# Interface swaps in a nanobody against a bacterial carrier domain-containing protein

An aspartate stands out among the leucine, isoleucine and methionine side chains of a largely helical site on the target, a bacterial carrier domain-containing protein. The structures and binding effects described here, however plausible, are computed rather than measured.

Target sequence: MFQPLDSPQPKQLPRTVEEVVDILFSDLLLRDRVIMATLSEEELDSSVYLALAKSIRKEFGLYNGNDHLIESCRSYLGREYDSFEDPAMVIIKELWRKIRANHHLRLVKA

Starting nanobody: QLQLVESGGGLVQAGGSMRLSCAASGTDYVYLMGWHRQAPGKQRELVARIVFRITDYDDSVKGRFTISRDNTKNTVYLQMNSLKVEDTAVYYCAAASFRSRSPDENGFDYWGQGTQVTVSS

In silico complex, binder last:
Amino acid sequence: MFQPLDSPQPKQLPRTVEEVVDILFSDLLLRDRVIMATLSEEELDSSVYLALAKSIRKEFGLYNGNDHLIESCRSYLGREYDSFEDPAMVIIKELWRKIRANHHLRLVKA
Amino acid sequence: QLQLVESGGGLVQAGGSMRLSCAASGTDYVYLMGWHRQAPGKQRELVARIVFRITDYDDSVKGRFTISRDNTKNTVYLQMNSLKVEDTAVYYCAAASFRSRSPDENGFDYWGQGTQVTVSS
């Protein structure tokens, strides 16, 4: 299947949780990652969710035309996530998990 | 403990431009910054906000206002172009850090004192 490369194209939205998480992760400063890596799930649910969810829905078209991203979010449900979990929270928690996996915490658990 | 200091307000003619600045001081990194405004007799309304690379604008300012930030200084800017008389209001800088504990419905926990913007015909 062939698509012309030189024609104007509409703005492309990321289609998967992983793509959105990679975009958000690349925008983080080291200080952001250090701080986010220390947050609990409760702290994500309260302050970070309120700050990010609305912006994520608008920027990436959740419930506004990005059916692929919605389906990607839904593929996470019913395992590690409650079957009714907000798609925006799936993205936020997957970002948080990526940060923790890629960051060495200075705090030592005793 | 986060303090927000606005600057840049004042009087401008309709059709003109103005840039607001807001610097956050304190020990916390500020991941959410934004601007609200309150015109006489109206409720305070969100104008623009920025978190990471994501920006949100009220529909009444889209295409005329641009929010940006300098993450190395915890400073947010609002470039206001094509100003209208109805943009006259007190503009408030607002922010949140990862240590915010009492955020509002849009995520903001800290507020500046406000700066007056007056657009004359």

Numbering is sequential along each chain and follows no antibody scheme. At the start, the binder's CDR1 meets target Asp32, Ile35 and Ala51, CDR2 covers target Leu24, Leu28 and Leu52, and CDR3 reaches target Leu39, Val48 and Leu50. Each mutant is built on the running best and compared with it.

## 1. Val51→Leu

Val51→Leu is predicted to impair binding. In CDR2, Val51 rests against target Leu52, whereas the mutant cannot be placed reliably on the target. A longer side chain may not fit here, though no contacts confirm this.

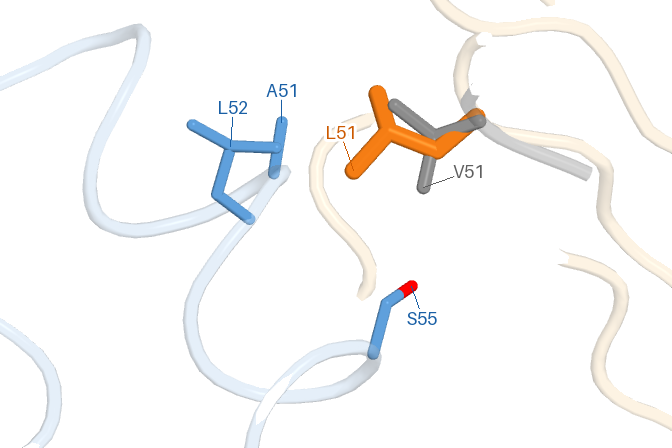
Val51→Leu beside target Ala51, Leu52 and Ser55, with the old side chain gray, the new one orange and target residues blue. These views use one predicted model apiece and draw its polar contacts as dashes; some don't hold up in repeat predictions, and the text doesn't count them.

## 2. Ile54→Glu + Asp56→His

Ile54→Glu + Asp56→His scores below the starting design. In CDR2, Ile54 lies against target Leu24 and Ser55, while Asp56 grazes target Ser55 and Lys58. The mutant's placement is uncertain, but a carboxylate beside the target leucine could be unfavorable.

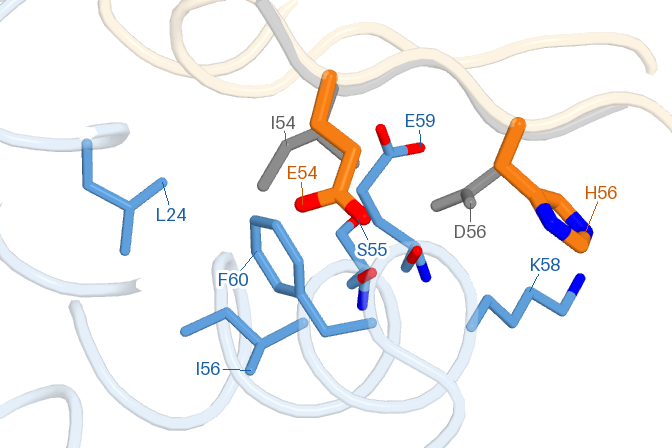
Ile54→Glu + Asp56→His, overlaid on the earlier pose, near target Leu24, Ser55 and Lys58.

## 3. Val51→Ile + Phe52→Ala

With Val51→Ile + Phe52→Ala, predicted affinity falls. Both original CDR2 residues touch target Leu52, and Phe52 also covers target Leu28, Asp32 and Met36. No dependable pose emerges. Removing the ring plausibly uncovers this mostly nonpolar patch, although either swap could contribute.

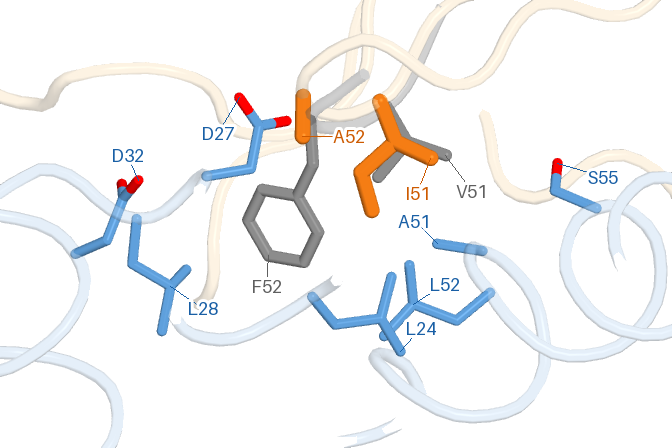
Val51→Ile + Phe52→Ala, overlaid on the earlier pose, near target Leu28, Asp32 and Leu52.

## 4. Val51→Asp + Ile54→Asp

The Val51→Asp + Ile54→Asp mutant is a poorer predicted binder, leaving the start as the running best. The original side chains meet target Leu52 and Leu24, respectively. The new geometry is unresolved, but stripping water from two charges against leucines is probably costly.

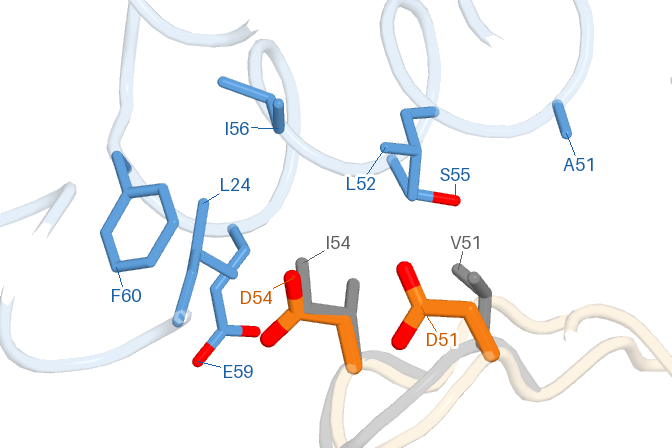
Val51→Asp + Ile54→Asp, overlaid on the earlier pose, near target Leu24, Leu52 and Glu59.

## 5. Tyr29→Gly + Phe98→Tyr

Tyr29→Gly + Phe98→Tyr scores far above the start and becomes the running best. In CDR1, glycine gives up the tyrosine's packing against target Arg31, Asp32 and Ile35, only brushing the last.

In CDR3, Tyr98 keeps the phenylalanine's contacts with target Ile35 and Leu39, leaves Val48, and adds Met36 and Asp32. It hydrogen-bonds to that aspartate and, through its backbone, to target Ser47. Binder Arg99 also engages target Thr38, Leu39 and Glu43. A hydroxyl-bearing ring seems well suited to a carboxylate in nonpolar surroundings, but neither swap is tested alone.

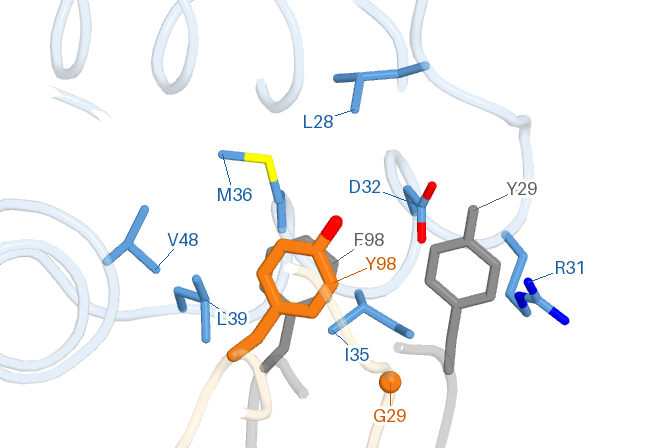
Tyr29→Gly + Phe98→Tyr with target Arg31, Asp32, Ile35 and Leu39.

## 6. Ile54→Val

Predicted affinity falls sharply with Ile54→Val. Both side chains touch target Ser55 and Glu59, and binder Arg53 even gains a salt bridge to target Asp27. The contacts do not explain the drop, which may reflect lost nonpolar bulk.

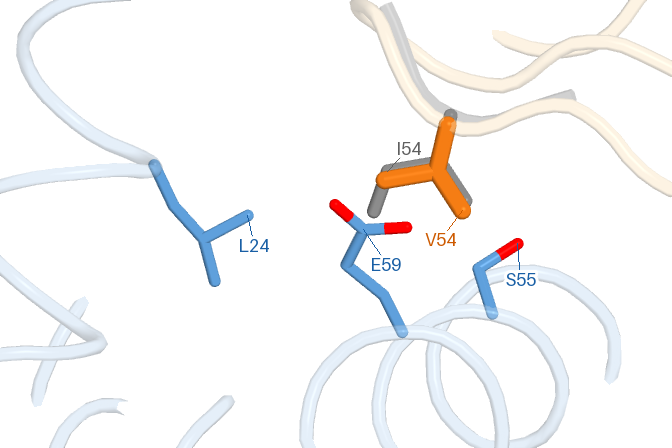
Ile54→Val with target Leu24, Ser55 and Glu59.

## 7. Arg99→Leu + Glu105→Gln

Arg99→Leu + Glu105→Gln is predicted to be damaging. In CDR3, Arg99 hydrogen-bonds to target Thr38, lies against Leu39 and forms a salt bridge with Glu43, while leucine only skims the latter two. Binder position 105 hardly reaches target Leu50 in either form, so the lost arginine is the likelier cause.

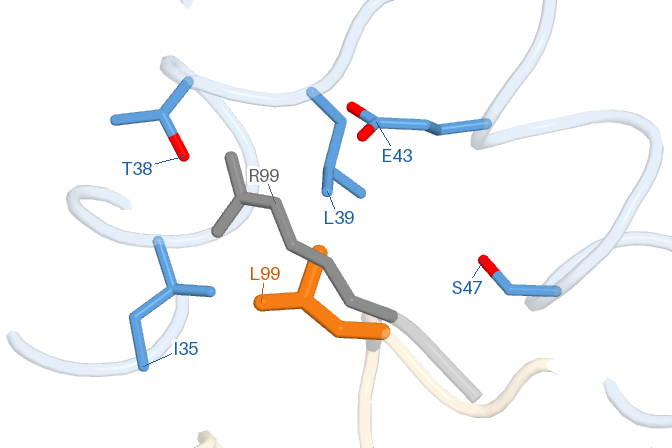
Arg99→Leu with target Thr38, Leu39 and Glu43.

## 8. Tyr31→Trp + Ile54→Lys

Tyr31→Trp + Ile54→Lys scores far below the running best. In CDR1, tryptophan retains the tyrosine's contacts with target Ser47, Val48 and Ala51 and adds Leu52. Binder Lys54 leaves target Ser55 and forms salt bridges with Asp27 and Glu59.

Elsewhere, the binder loses the hydrogen bonds from Arg49 to target Ser55 and from Tyr98 to target Ser47, along with Asp56's packing against target Lys58. The larger side chains may gain their contacts by displacing others.

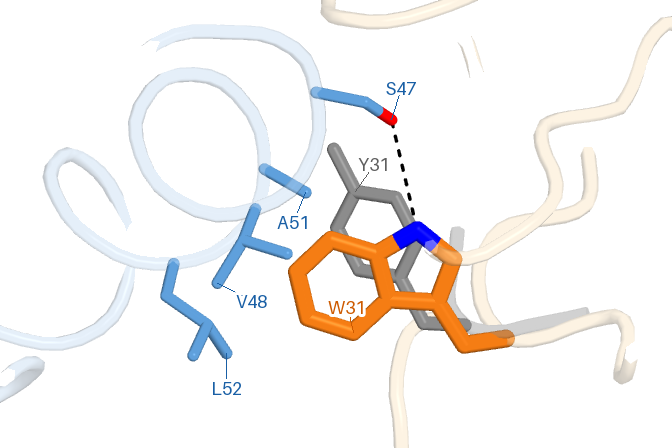
Tyr31→Trp with target Ser47, Val48, Ala51 and Leu52.

## 9. Gly29→Tyr + Ile54→Leu

Gly29→Tyr + Ile54→Leu gives a better predicted binder, and both swaps carry forward. The restored Tyr29 again covers target Arg31, Asp32 and Ile35, now with a hydrogen bond to Asp32. Binder Leu54 keeps target Ser55 and Glu59 and also reaches Leu24. Either gain in packing could outweigh the contacts lost elsewhere, such as that of binder Leu32 with target Ala51.

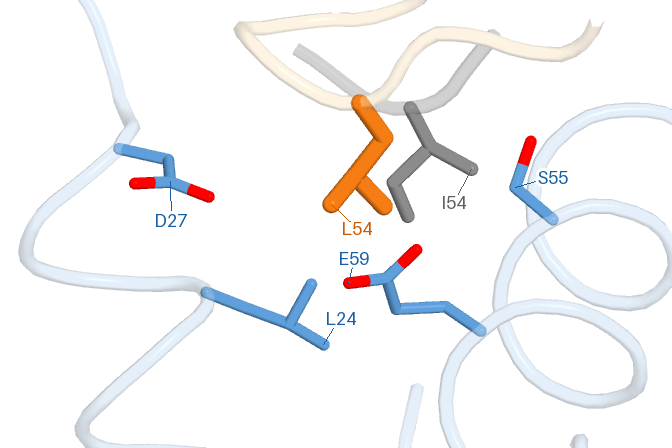
Ile54→Leu with target Leu24, Ser55 and Glu59.

## 10. Phe52→Leu

Phe52→Leu is predicted to be tolerated, scoring about level with the running best, and is not kept. The leucine holds on to target Leu28 and Leu52 but loses Asp32. This suggests that a sizeable aliphatic side chain can stand in for the ring.

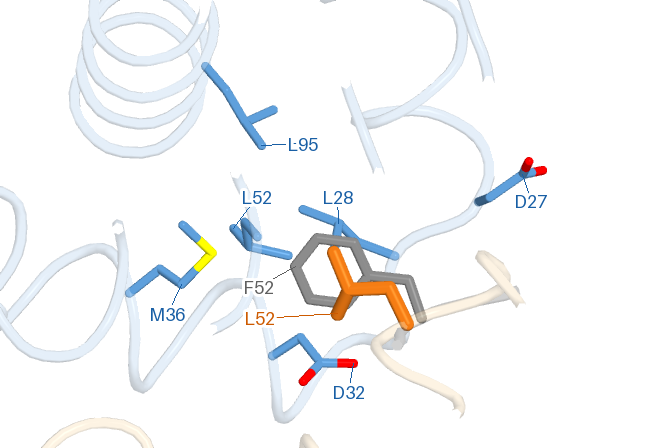
Phe52→Leu with target Leu28, Asp32 and Leu52.

## 11. Ser97→Arg

Predicted affinity rises with Ser97→Arg, and this mutant becomes the running best. In CDR3, Ser97 grazes target Ser47, while arginine finds no stable partner on the target. Binder Arg99 gains contacts with target Thr38 and Leu39, and binder Leu32 regains target Ala51, although hydrogen bonds to target Ser47 disappear. The benefit may be indirect, perhaps through loop shape.

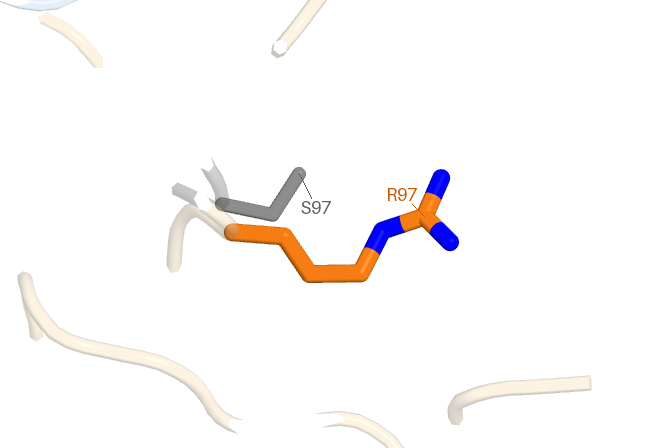
Ser97→Arg, with no target residue near enough to draw.

## 12. Arg99→Met

Arg99→Met is predicted to impair binding severely. Methionine still touches target Glu43 and makes a backbone hydrogen bond to Ser47, but the salt bridge and the bonds to target Thr38 vanish. This single swap suggests that chain length cannot substitute for arginine's charged, hydrogen-bonding tip.

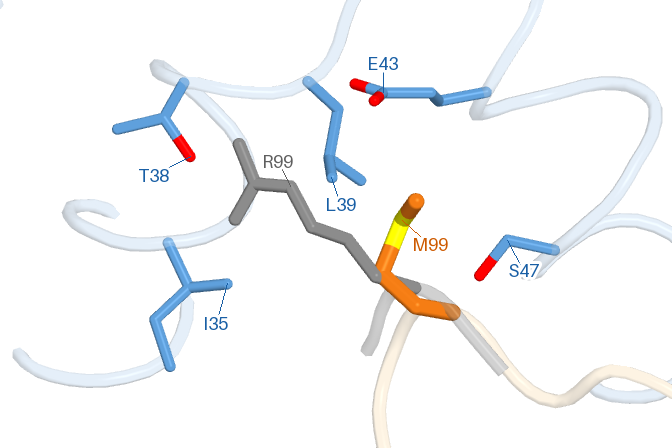
Arg99→Met with target Thr38, Glu43 and Ser47.

## 13. Asp56→Asn + Asp104→Thr

Asp56→Asn + Asp104→Thr leaves predicted affinity essentially unchanged and is not carried forward. Binder position 56 trades a salt bridge with target Lys58 for a hydrogen bond to Ser55, possibly an even exchange. In CDR3, position 104 stays at the fringe of target Leu50.

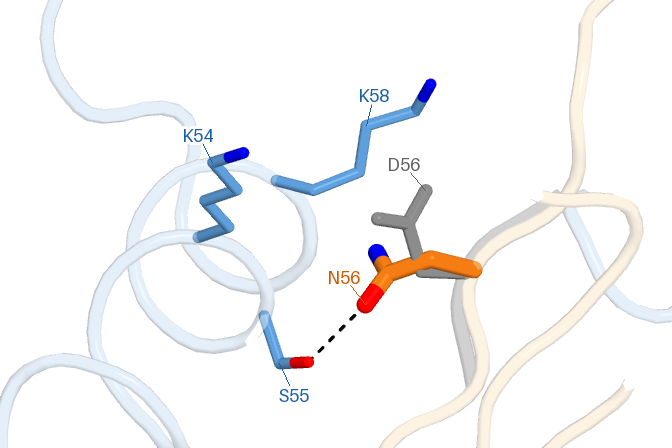
Asp56→Asn with target Lys54, Ser55 and Lys58.

## 14. Phe52→Val + Asp56→Asn

The Phe52→Val + Asp56→Asn mutant is a much poorer predicted binder. The original residues contact target Leu28, Asp32, Leu52 and Lys58, but the mutant has no trustworthy pose. Because Asn56 is tolerated in mutant 13, suspicion falls on valine, which may be too short to span the target leucines.

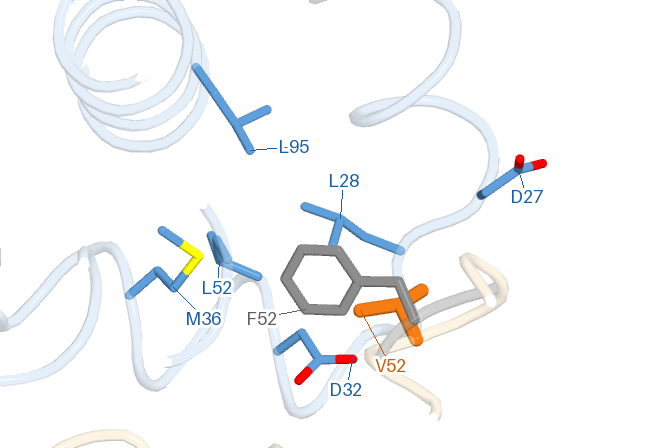
Phe52→Val, overlaid on the earlier pose, near target Leu28, Asp32 and Leu52.

## 15. Tyr98→Phe + Arg99→Gly

Tyr98→Phe + Arg99→Gly is predicted to be highly damaging. Phenylalanine keeps target Ile35 and Leu39 and adds Val48, but loses Met36 and the hydrogen bond to Asp32. Glycine forfeits the links to target Thr38, Leu39 and Glu43, making only a backbone bond to Ser47. Both sets of lost polar contacts probably matter, in unknown proportion.

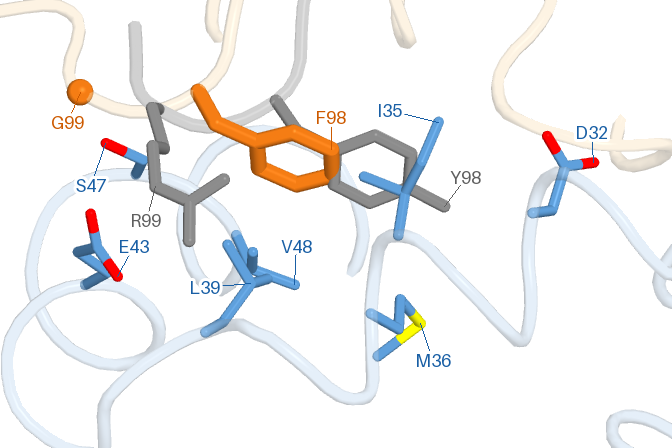
Tyr98→Phe + Arg99→Gly with target Asp32, Ile35, Leu39 and Glu43.

## 16. Asp104→Asn + Gly107→Ala

Asp104→Asn + Gly107→Ala scores far below the running best. Before and after, these CDR3 positions only skirt the target around Ser47, Leu50 and Ala51, so their own contacts explain little. However, binder Tyr29 loses its hold on target Asp32, Tyr98 packs less against that residue, and binder Arg49 nears the like-charged target Lys54. An altered loop conformation may shift the wider interface.

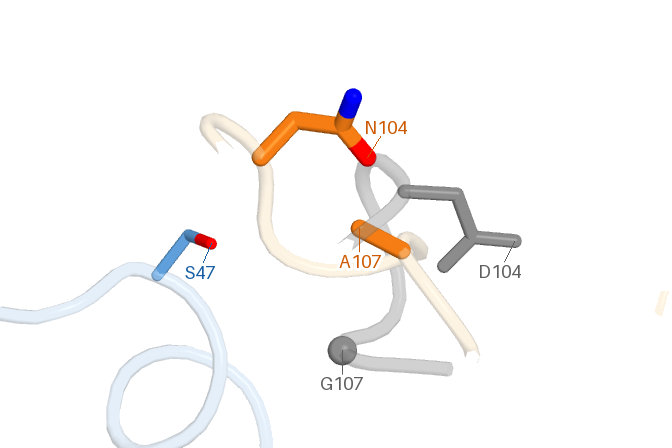
Asp104→Asn + Gly107→Ala near target Ser47, with the old binder overlaid on the new pose.

## What the predictions favor

The best design overall is mutant 11, which carries Ile54→Leu + Ser97→Arg + Phe98→Tyr. It scores far above the start, and its interface is modelled with confidence.

Final sequence: QLQLVESGGGLVQAGGSMRLSCAASGTDYVYLMGWHRQAPGKQRELVARIVFRLTDYDDSVKGRFTISRDNTKNTVYLQMNSLKVEDTAVYYCAAARYRSRSPDENGFDYWGQGTQVTVSS

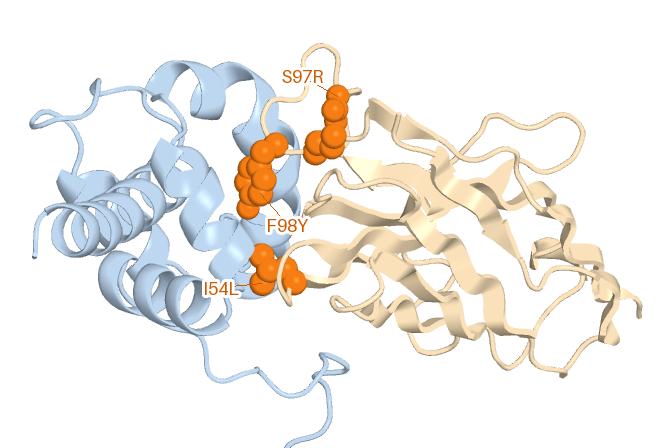
The final complex, with the target pale blue, the binder pale orange and side chains that differ from the start as orange spheres.

The predictions favor a binder that covers the target's nonpolar patches while pairing with the acidic residues among them. Tyrosines at binder positions 29 and 98 both rest on target Ile35 and hydrogen-bond to Asp32, and arginine at binder position 99 links target Thr38 and Glu43. Arginine is also favored at position 97, apparently indirectly. In CDR2, the preferred side chains are hydrophobic and specific in size: valine at 51, phenylalanine or leucine at 52, and leucine at 54. Position 56 appears to accept aspartate or asparagine.

The same predictions argue against replacing binder Arg99, enlarging Val51 to leucine or shortening position 54 to valine. With less certainty, because the evidence comes from paired swaps, they also disfavor small residues at binder position 52, charges at 51 or 54, and changing Gly107 together with Asp104.